# Mutations in a minibinder against a DUF3144 domain-containing protein

The target is a DUF3144 domain-containing protein from Gammaproteobacteria.

Target sequence: MTAPKTDDDLYWDQVDAFLEQANNACDNADPGVVAAALLNAAARFNAFVVAHASLDKKEFADDVEGTTHFISGRFRDQLKAHMEDYRDHYAELIGTREHPEG

Starting binder sequence: MSEKSLKEILKLLIELHKSKNKKEGRKILKEILKILDNVPFNSEQYRYLLIFMAYLFKGSSDISQLIKEGNFSKDSVRFAVKMFFRKLHRNQ

Here is the predicted structure of the unmutated complex.
């Protein structure tokens, strides 16, 4: 019997599920295309979630710029953190290349 | 001035949490958003609101992520309270 899952565990499980879907898609598509599609899908779904949570059309419309800036900033910070993780653990995560050019 | 408004939002967050249905919740959410739009809180006050919401709504991973990311702004608090409103009455 395992301990009940926390909300944090459920979040990371969902992240892992999307990553598994993306990895599976790479069997039939270029990883660059898969990455671009995932980015577009995330943008569309976040827009849906915000729209659904808004009081009405006017409140949503007034909040588009602020929300777009906020969500974009979150993504940028998340991407940077993952890029730094790959940088710091490159050999472990990718392979034997230990002296990046640059 | 902003301390009085902060107390008011804290009270409204408790009332939102206790709301019985989506209609009641929407009225409360509207009041919260109005205060957020009209009162210039500082970063520490936004941080406090996020922490309070994380405690009040128990184990919300998206609020916990916002706090970890250091996003202490009107936009982050607006986002957080709208997401919790959605979760709270998702099945209505």
């Amino acid at each position: 019997m395992t301990a009940p899952k926390t909300d944090d565990d459920l979040y990371w499980d969902q992240v892992d599920a999307f990553l598994e879907q993306a990895n599976n898609a790479c069997d039939n598509a270029d990883p660059g295309v898969v990455a671009a599609a995932l980015l577009n899908a995330a943008a569309r779904f976040n827009a849906f979630v915000v729209a659904h949570a808004s009081l009405d059309k006017k409140e949503f419309a007034d909040d588009v710029e602020g929300t777009t800036h906020f969500i974009s900033g979150r993504f940028r910070d998340q991407l940077k953190a993952h890029m730094e993780d790959y940088r710091d653990h490159y050999a472990e995560l990718i392979g034997t290349r230990e002296h990046p050019e640059g | 001035m902003s301390e009085k408004s902060l107390k008011e939002i804290l009270k409204l967050l408790i009332e939102l949490h206790k709301s019985k249905n989506k209609k009641e919740g929407r009225k409360i959410l509207k009041e919260i958003l109005k205060i957020l739009d009209n009162v210039p809180f500082n970063s520490e006050q936004y941080r406090y609101l996020l922490i309070f919401m994380a405690y009040l709504f128990k184990g919300s991973s998206d609020i916990s992520q916002l706090i970890k990311e250091g996003n202490f702004s009107k936009d982050s608090v607006r986002f957080a309270v709208k997401m919790f409103f959605r979760k709270l009455h998702r099945n209505q």

All structures and binding effects described here are computational predictions, not experimental measurements.

## Binder helix 2 and residues 69 and 71

In round 1, L29V+E69T is placed in the starting design, the initial reference, and is predicted to be unfavorable to binding. Binder L29 originally rests on target L55, while binder E69 forms a salt bridge with target R74 and a hydrogen bond with target Q78. The variant cannot be placed reliably. Both shorter side chains may fall short of their partners, but their effects cannot be separated.

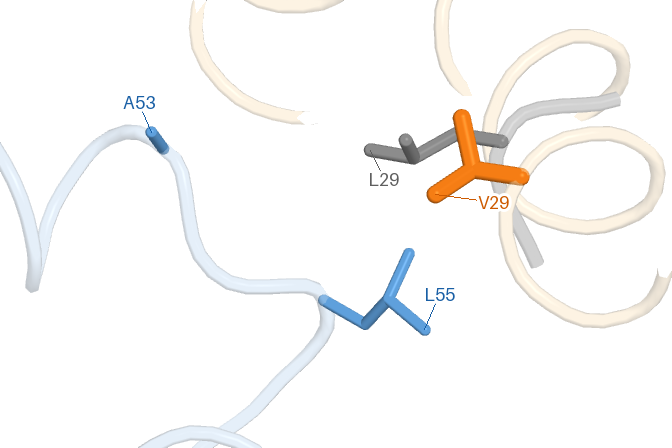
Binder L29V near target A53 and L55, with the old side chain gray, the new one orange and target residues blue. The close-ups each come from a single predicted structure, whose polar contacts are dashed; the discussion ignores those that don't recur across predictions.

In round 2, according to the structural model, R26W decreases binding. Binder R26 lies against target L55 and hydrogen-bonds to its backbone. With tryptophan the binding pose is uncertain, perhaps because a rigid ring cannot position a hydrogen-bond donor as a flexible chain can.

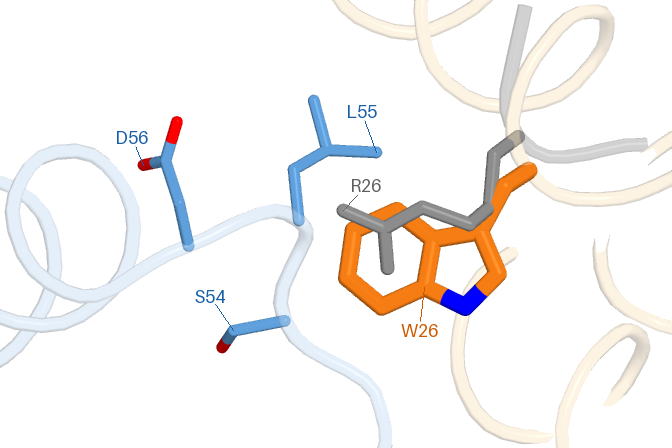
Binder R26W near target S54, L55 and D56.

Round 3 compares K30N+N71P with the reference, and the computed outcome is negative for binding. Binder K30 and N71 originally touch target L55 and F70, respectively, and the variant yields no dependable complex. Asparagine offers less hydrocarbon surface than lysine, and proline may constrain the binder's loop; either could contribute.

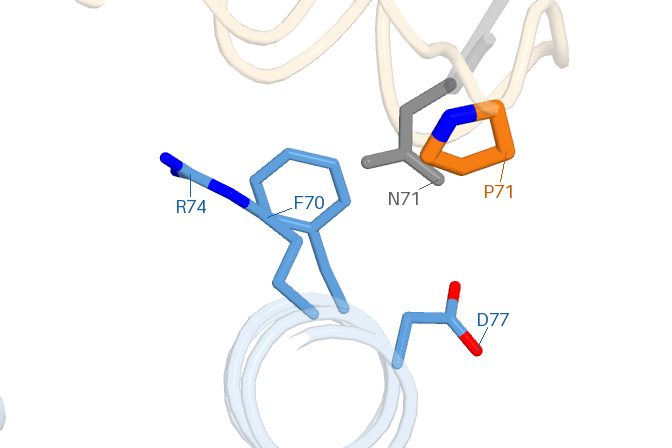
Binder N71P near target F70, R74 and D77.

## Binder helices 5 and 2

Following F79L in round 4, the target is expected to be bound worse than by the reference. Binder F79, in helix 5, sits against target F70 and I71. Leucine is also hydrophobic, yet leaves the pose unresolved, which suggests that this site needs the size or flat face of a ring.

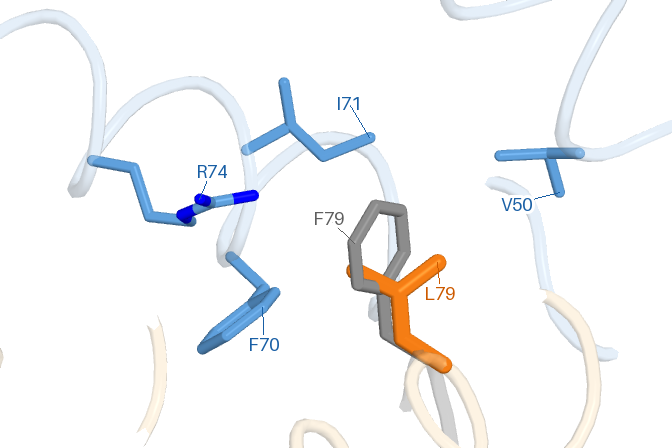
Binder F79L near target V50, F70, I71 and R74.

Round 5 examines F79Y, and predicted binding is enhanced. The ring stays on target F70 and now meets target V50 instead of I71. No hydrogen bond to the target is seen for the added hydroxyl, so the benefit may come from a better-seated ring. The Y79 design becomes the reference.

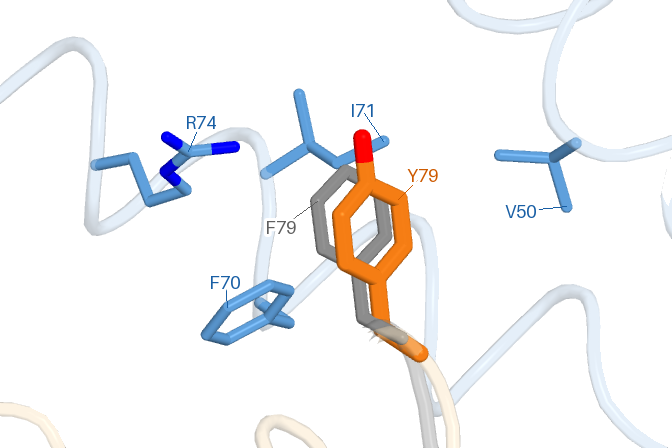
Binder F79Y near target V50, F70, I71 and R74.

Swapped into the reference in round 6, K30L+Y79E severely impairs modelled binding. In the reference, binder K30 leans on target L55 and binder Y79 on target V50 and F70; the variant has no well-defined pose. Replacing a ring with a carboxylate beside hydrophobic residues is probably costly, although K30L may share responsibility.

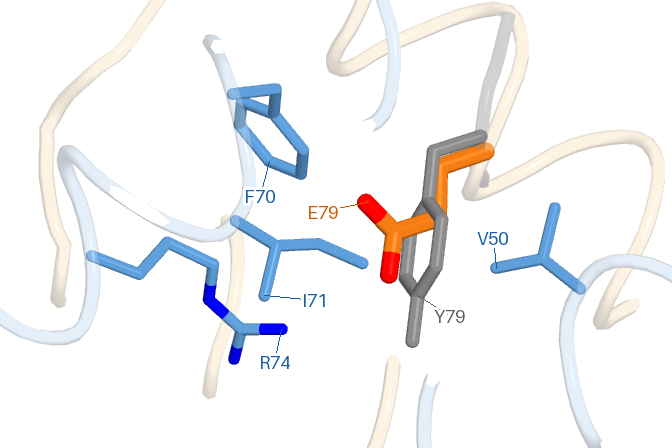
Binder Y79E, with the variant laid onto the earlier design's pose, near target V50, F70, I71 and R74.

In round 7, R26K+R78F seems from the prediction to be unfavorable to binding. Binder K26 preserves both the packing and the backbone hydrogen bond with target L55. Binder F78 still touches target D63 but loses arginine's salt bridges to target E59 and D63, and binder N71 loses contact with target F70. The missing charge pairs are the likelier cause, though neither mutation is tested alone.

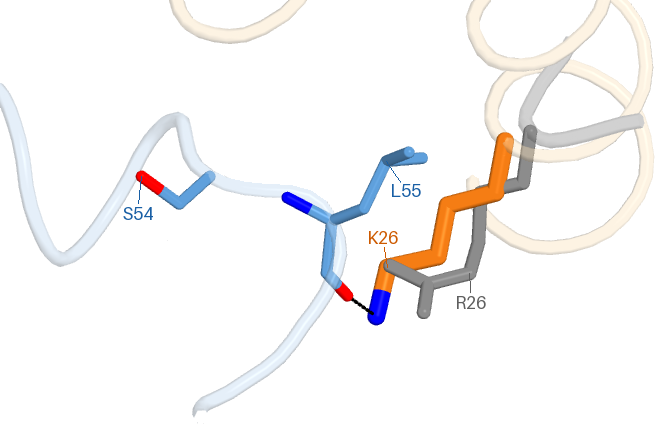
Binder R26K near target S54 and L55.

In round 8, the model indicates that L33N+M83I greatly decreases binding. Binder L33 contacts target E59 in the reference, and binder M83 contacts target V49. No reliable arrangement emerges for the variant. Asparagine removes nonpolar surface, while β-branched isoleucine lacks methionine's reach and flexibility, so packing could suffer at either site.

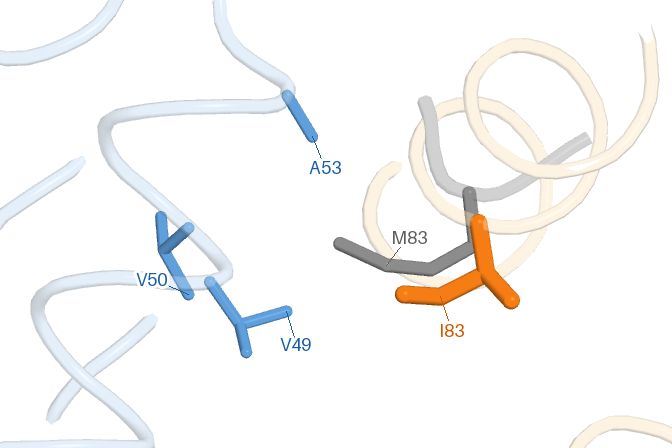
Binder M83I near target V49, V50 and A53.

## The binder's 59–60 loop and helices 4 and 5

Round 9 sets S60F+S76G against the reference, and the computed outcome is essentially flat. The backbone hydrogen bond from binder S60 to target D7 gives way to a glancing contact, and binder G76 only grazes target F70, where serine packs. Binder M83 gains a contact with target V50, possibly offsetting these losses. Neither mutation is kept.

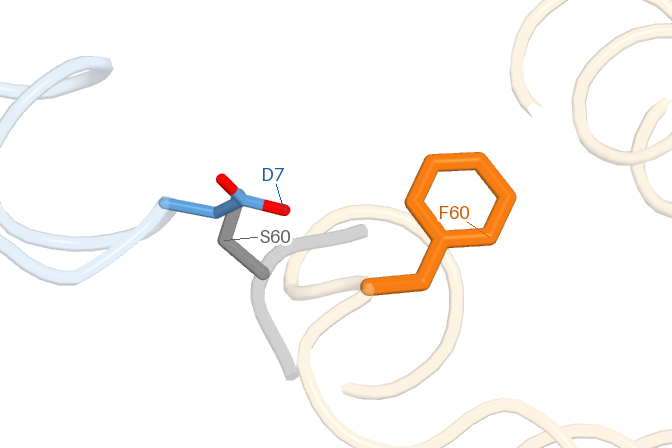
Binder S60F near target D7, with the old binder laid onto the new pose.

Following G59N+K82L in round 10, the target is predicted to be bound far worse. Binder G59 hardly reaches target D7, whereas binder K82 lies along target A53 and S54, hydrogen-bonds to S54 and forms salt bridges with target E59 and D63. The variant's placement is uncertain. Leucine can make none of these side-chain polar interactions, a plausible explanation, although replacing a loop glycine could also matter.

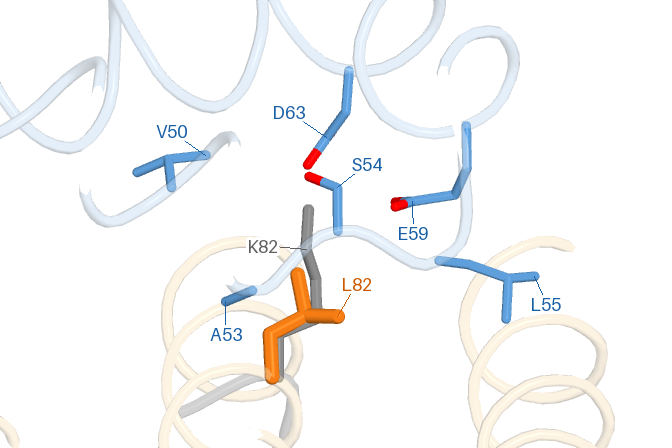
Binder K82L, with the variant laid onto the earlier design's pose, near target V50, A53, S54, L55, E59 and D63.

Round 11 examines S60R, and predicted binding is essentially unaffected. The backbone hydrogen bond to target D7 persists, but the arginine adds no salt bridge, and binder N71 loses its contact with target F70. A positive charge near an acidic residue apparently brings little here without pairing. The reference stands.

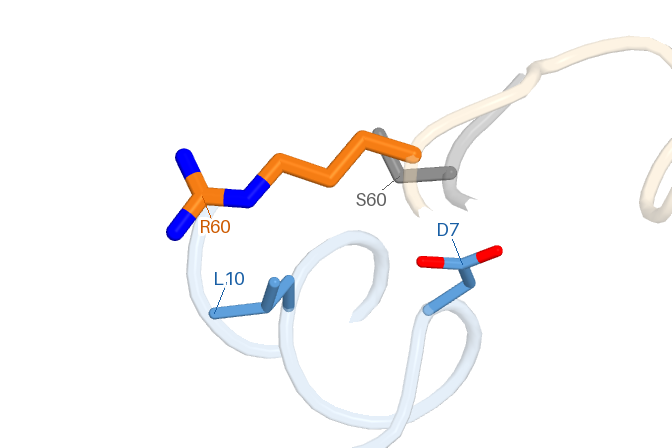
Binder S60R near target D7 and L10.

Introduced in round 12, G59F does not appreciably alter modelled binding. Like the glycine, the phenylalanine only brushes target D7, so the ring seems to find no surface to cover. Binder K82 loses its salt bridge to target D63 without evident net cost. The mutation is not carried forward.

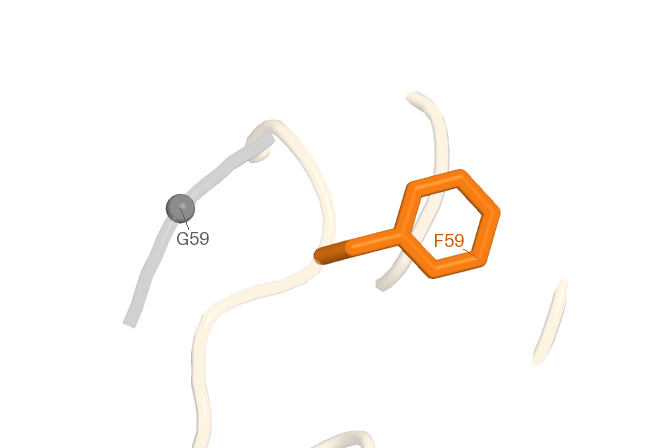
Binder G59F, with the old binder laid onto the new pose and no target residue close enough to be drawn.

In round 13, Q65V appears unfavorable to predicted binding. Binder Q65, in helix 4, hydrogen-bonds to target D8 and rests on target Y11. Valine keeps only the Y11 contact, and binder K82 also stops packing against target S54. The polar tip of glutamine thus seems to supply something that a short hydrophobic side chain cannot.

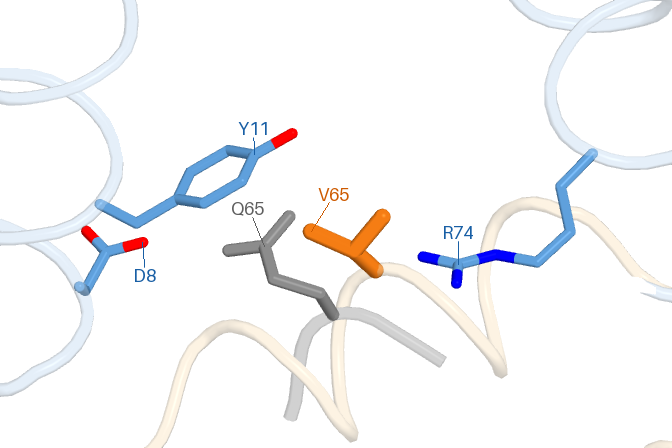
Binder Q65V near target D8, Y11 and R74.

## Around target F70 and L55

In round 14, according to the model, S76R leaves binding about the same. The arginine maintains contact with target F70 but brings its charge close to target R74. Binder R86 gains packing on target H52, while binder N71 and D75 lose theirs on target F70. These changes may roughly cancel, and the binder retains S76.

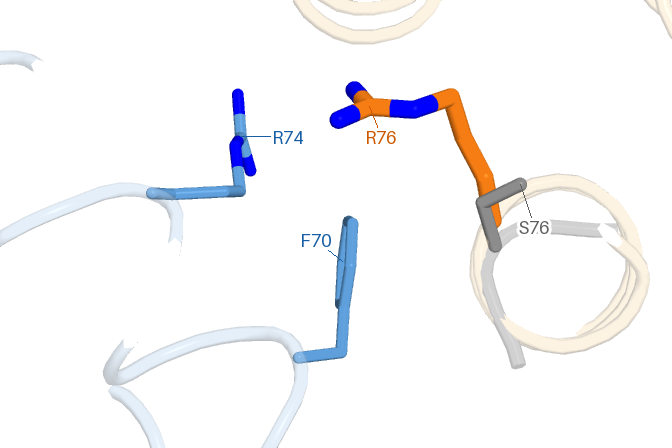
Binder S76R near target F70 and R74.

Round 15 compares K30R+N71Y with the reference, and the computed outcome is positive for binding. Binder R30 stays against target L55 and adds a salt bridge to target D56. Binder Y71 extends the loop's contact from target F70 to R74 and hydrogen-bonds to target D77, while binder R86 gains a hydrogen bond to target H52. Both new side chains preserve packing and reach an additional polar partner, so either or both may be responsible. The pair joins Y79 in the reference.

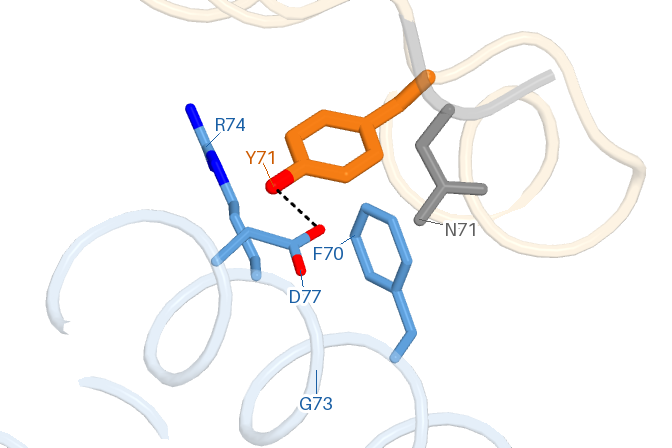
Binder N71Y near target F70, G73, R74 and D77.

Following R26I+S76L in round 16, the target is expected to be bound far worse than by the new reference. There, binder R26 packs and hydrogen-bonds at target L55, and binder S76 touches target F70; the variant settles into no trustworthy pose. Isoleucine has no side-chain donor, and binder position 76 tolerates glycine and arginine in earlier rounds. This points toward R26I without excluding an effect of the leucine.

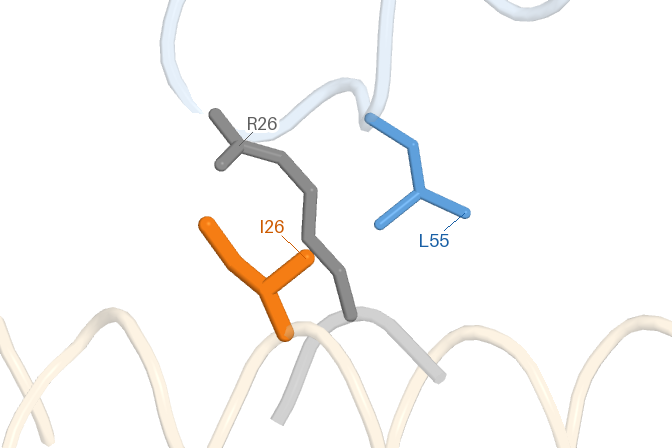
Binder R26I near target L55.

## Binder helix 4 and target D7 and D8

Round 17 examines S64R, and predicted binding is enhanced. Binder S64 has no persistent contact with the target, whereas arginine lies against target D7 and forms salt bridges with both D7 and D8. Its length and charge probably let it span a gap that serine cannot. R64 is carried into the reference.

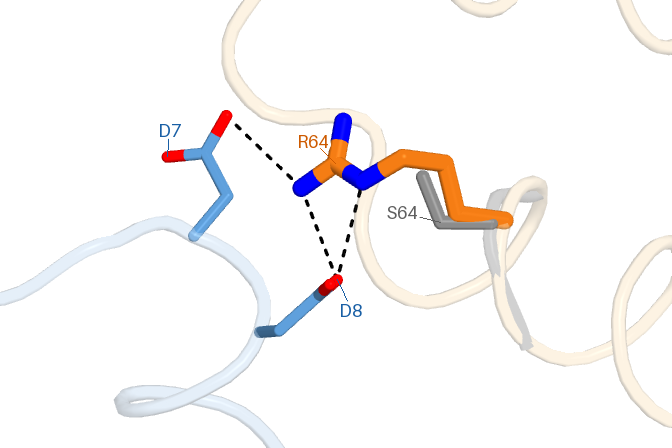
Binder S64R near target D7 and D8.

Swapped into that reference in round 18, S61L strongly impairs modelled binding. Binder S61 touches target D7, and leucine spreads across target D7, D8 and Y11. Meanwhile, binder R64 and Q65 lose their packing on target D7 and Y11, respectively, and binder D75 meets target G66 and approaches the like-charged target D63. The leucine may crowd out useful neighbors and shift the binder, so its wider contact is no sign of a better fit. It is not kept.

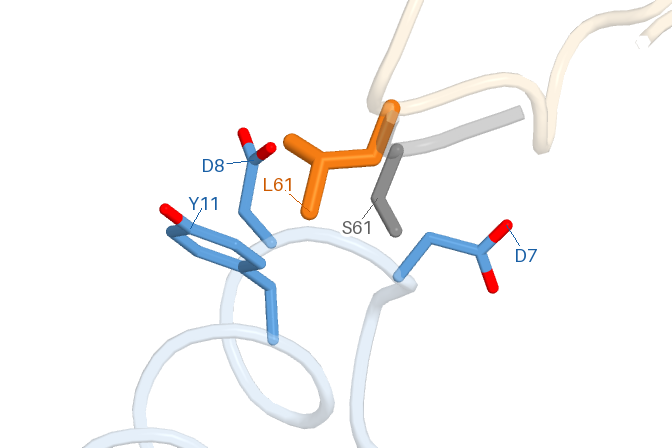
Binder S61L near target D7, D8 and Y11.

## The whole interface

The best design is that of round 17, K30R+S64R+N71Y+F79Y. It is predicted to bind far better than the starting design, and its interface is modelled with confidence.

Final binder sequence: MSEKSLKEILKLLIELHKSKNKKEGRKILREILKILDNVPFNSEQYRYLLIFMAYLFKGSSDIRQLIKEGYFSKDSVRYAVKMFFRKLHRNQ

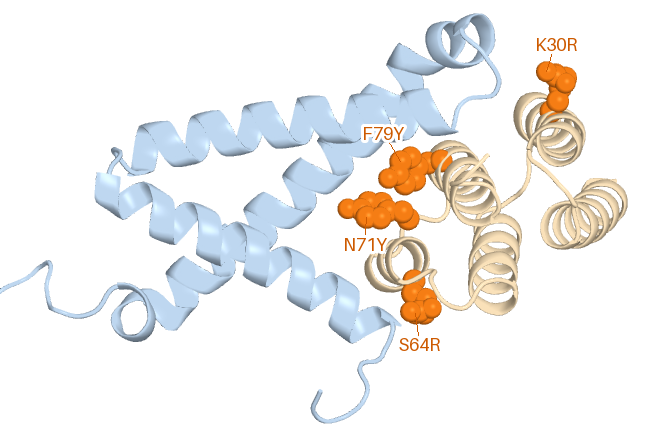
The whole final complex, with the target pale blue, the binder pale orange and side chains that differ from the start as orange spheres.

The predictions favor aromatic side chains around target F70. Tyrosine at binder position 79 also covers target V50, and tyrosine at 71, introduced together with R30, reaches target R74 and D77. Binder L66 and E69 complete this patch through packing and a salt bridge to target R74, while binder M83 supplies a flexible hydrophobic contact with target V49.

Toward the target's acidic residues, the predictions favor long, positively charged side chains that can reach a partner: binder R64 at target D7 and D8, and binder R78 and K82 near target E59 and D63. Target L55 is covered by binder R26, L29, R30 and L33. A flexible basic residue appears to suit positions 26 and 30, although their hydrogen bond to target L55 and salt bridge to target D56 are not seen in the final model. Glutamine is preferred to valine at binder position 65, beside target Y11.

The predictions disfavor leucine at binder position 61, tryptophan at 26 and loss of the ring at 79. On the less direct evidence of paired mutations, they also disfavor hydrophobic replacements for binder R78 and K82. The larger side chains tried at binder positions 59, 60 and 76 bring no predicted gain.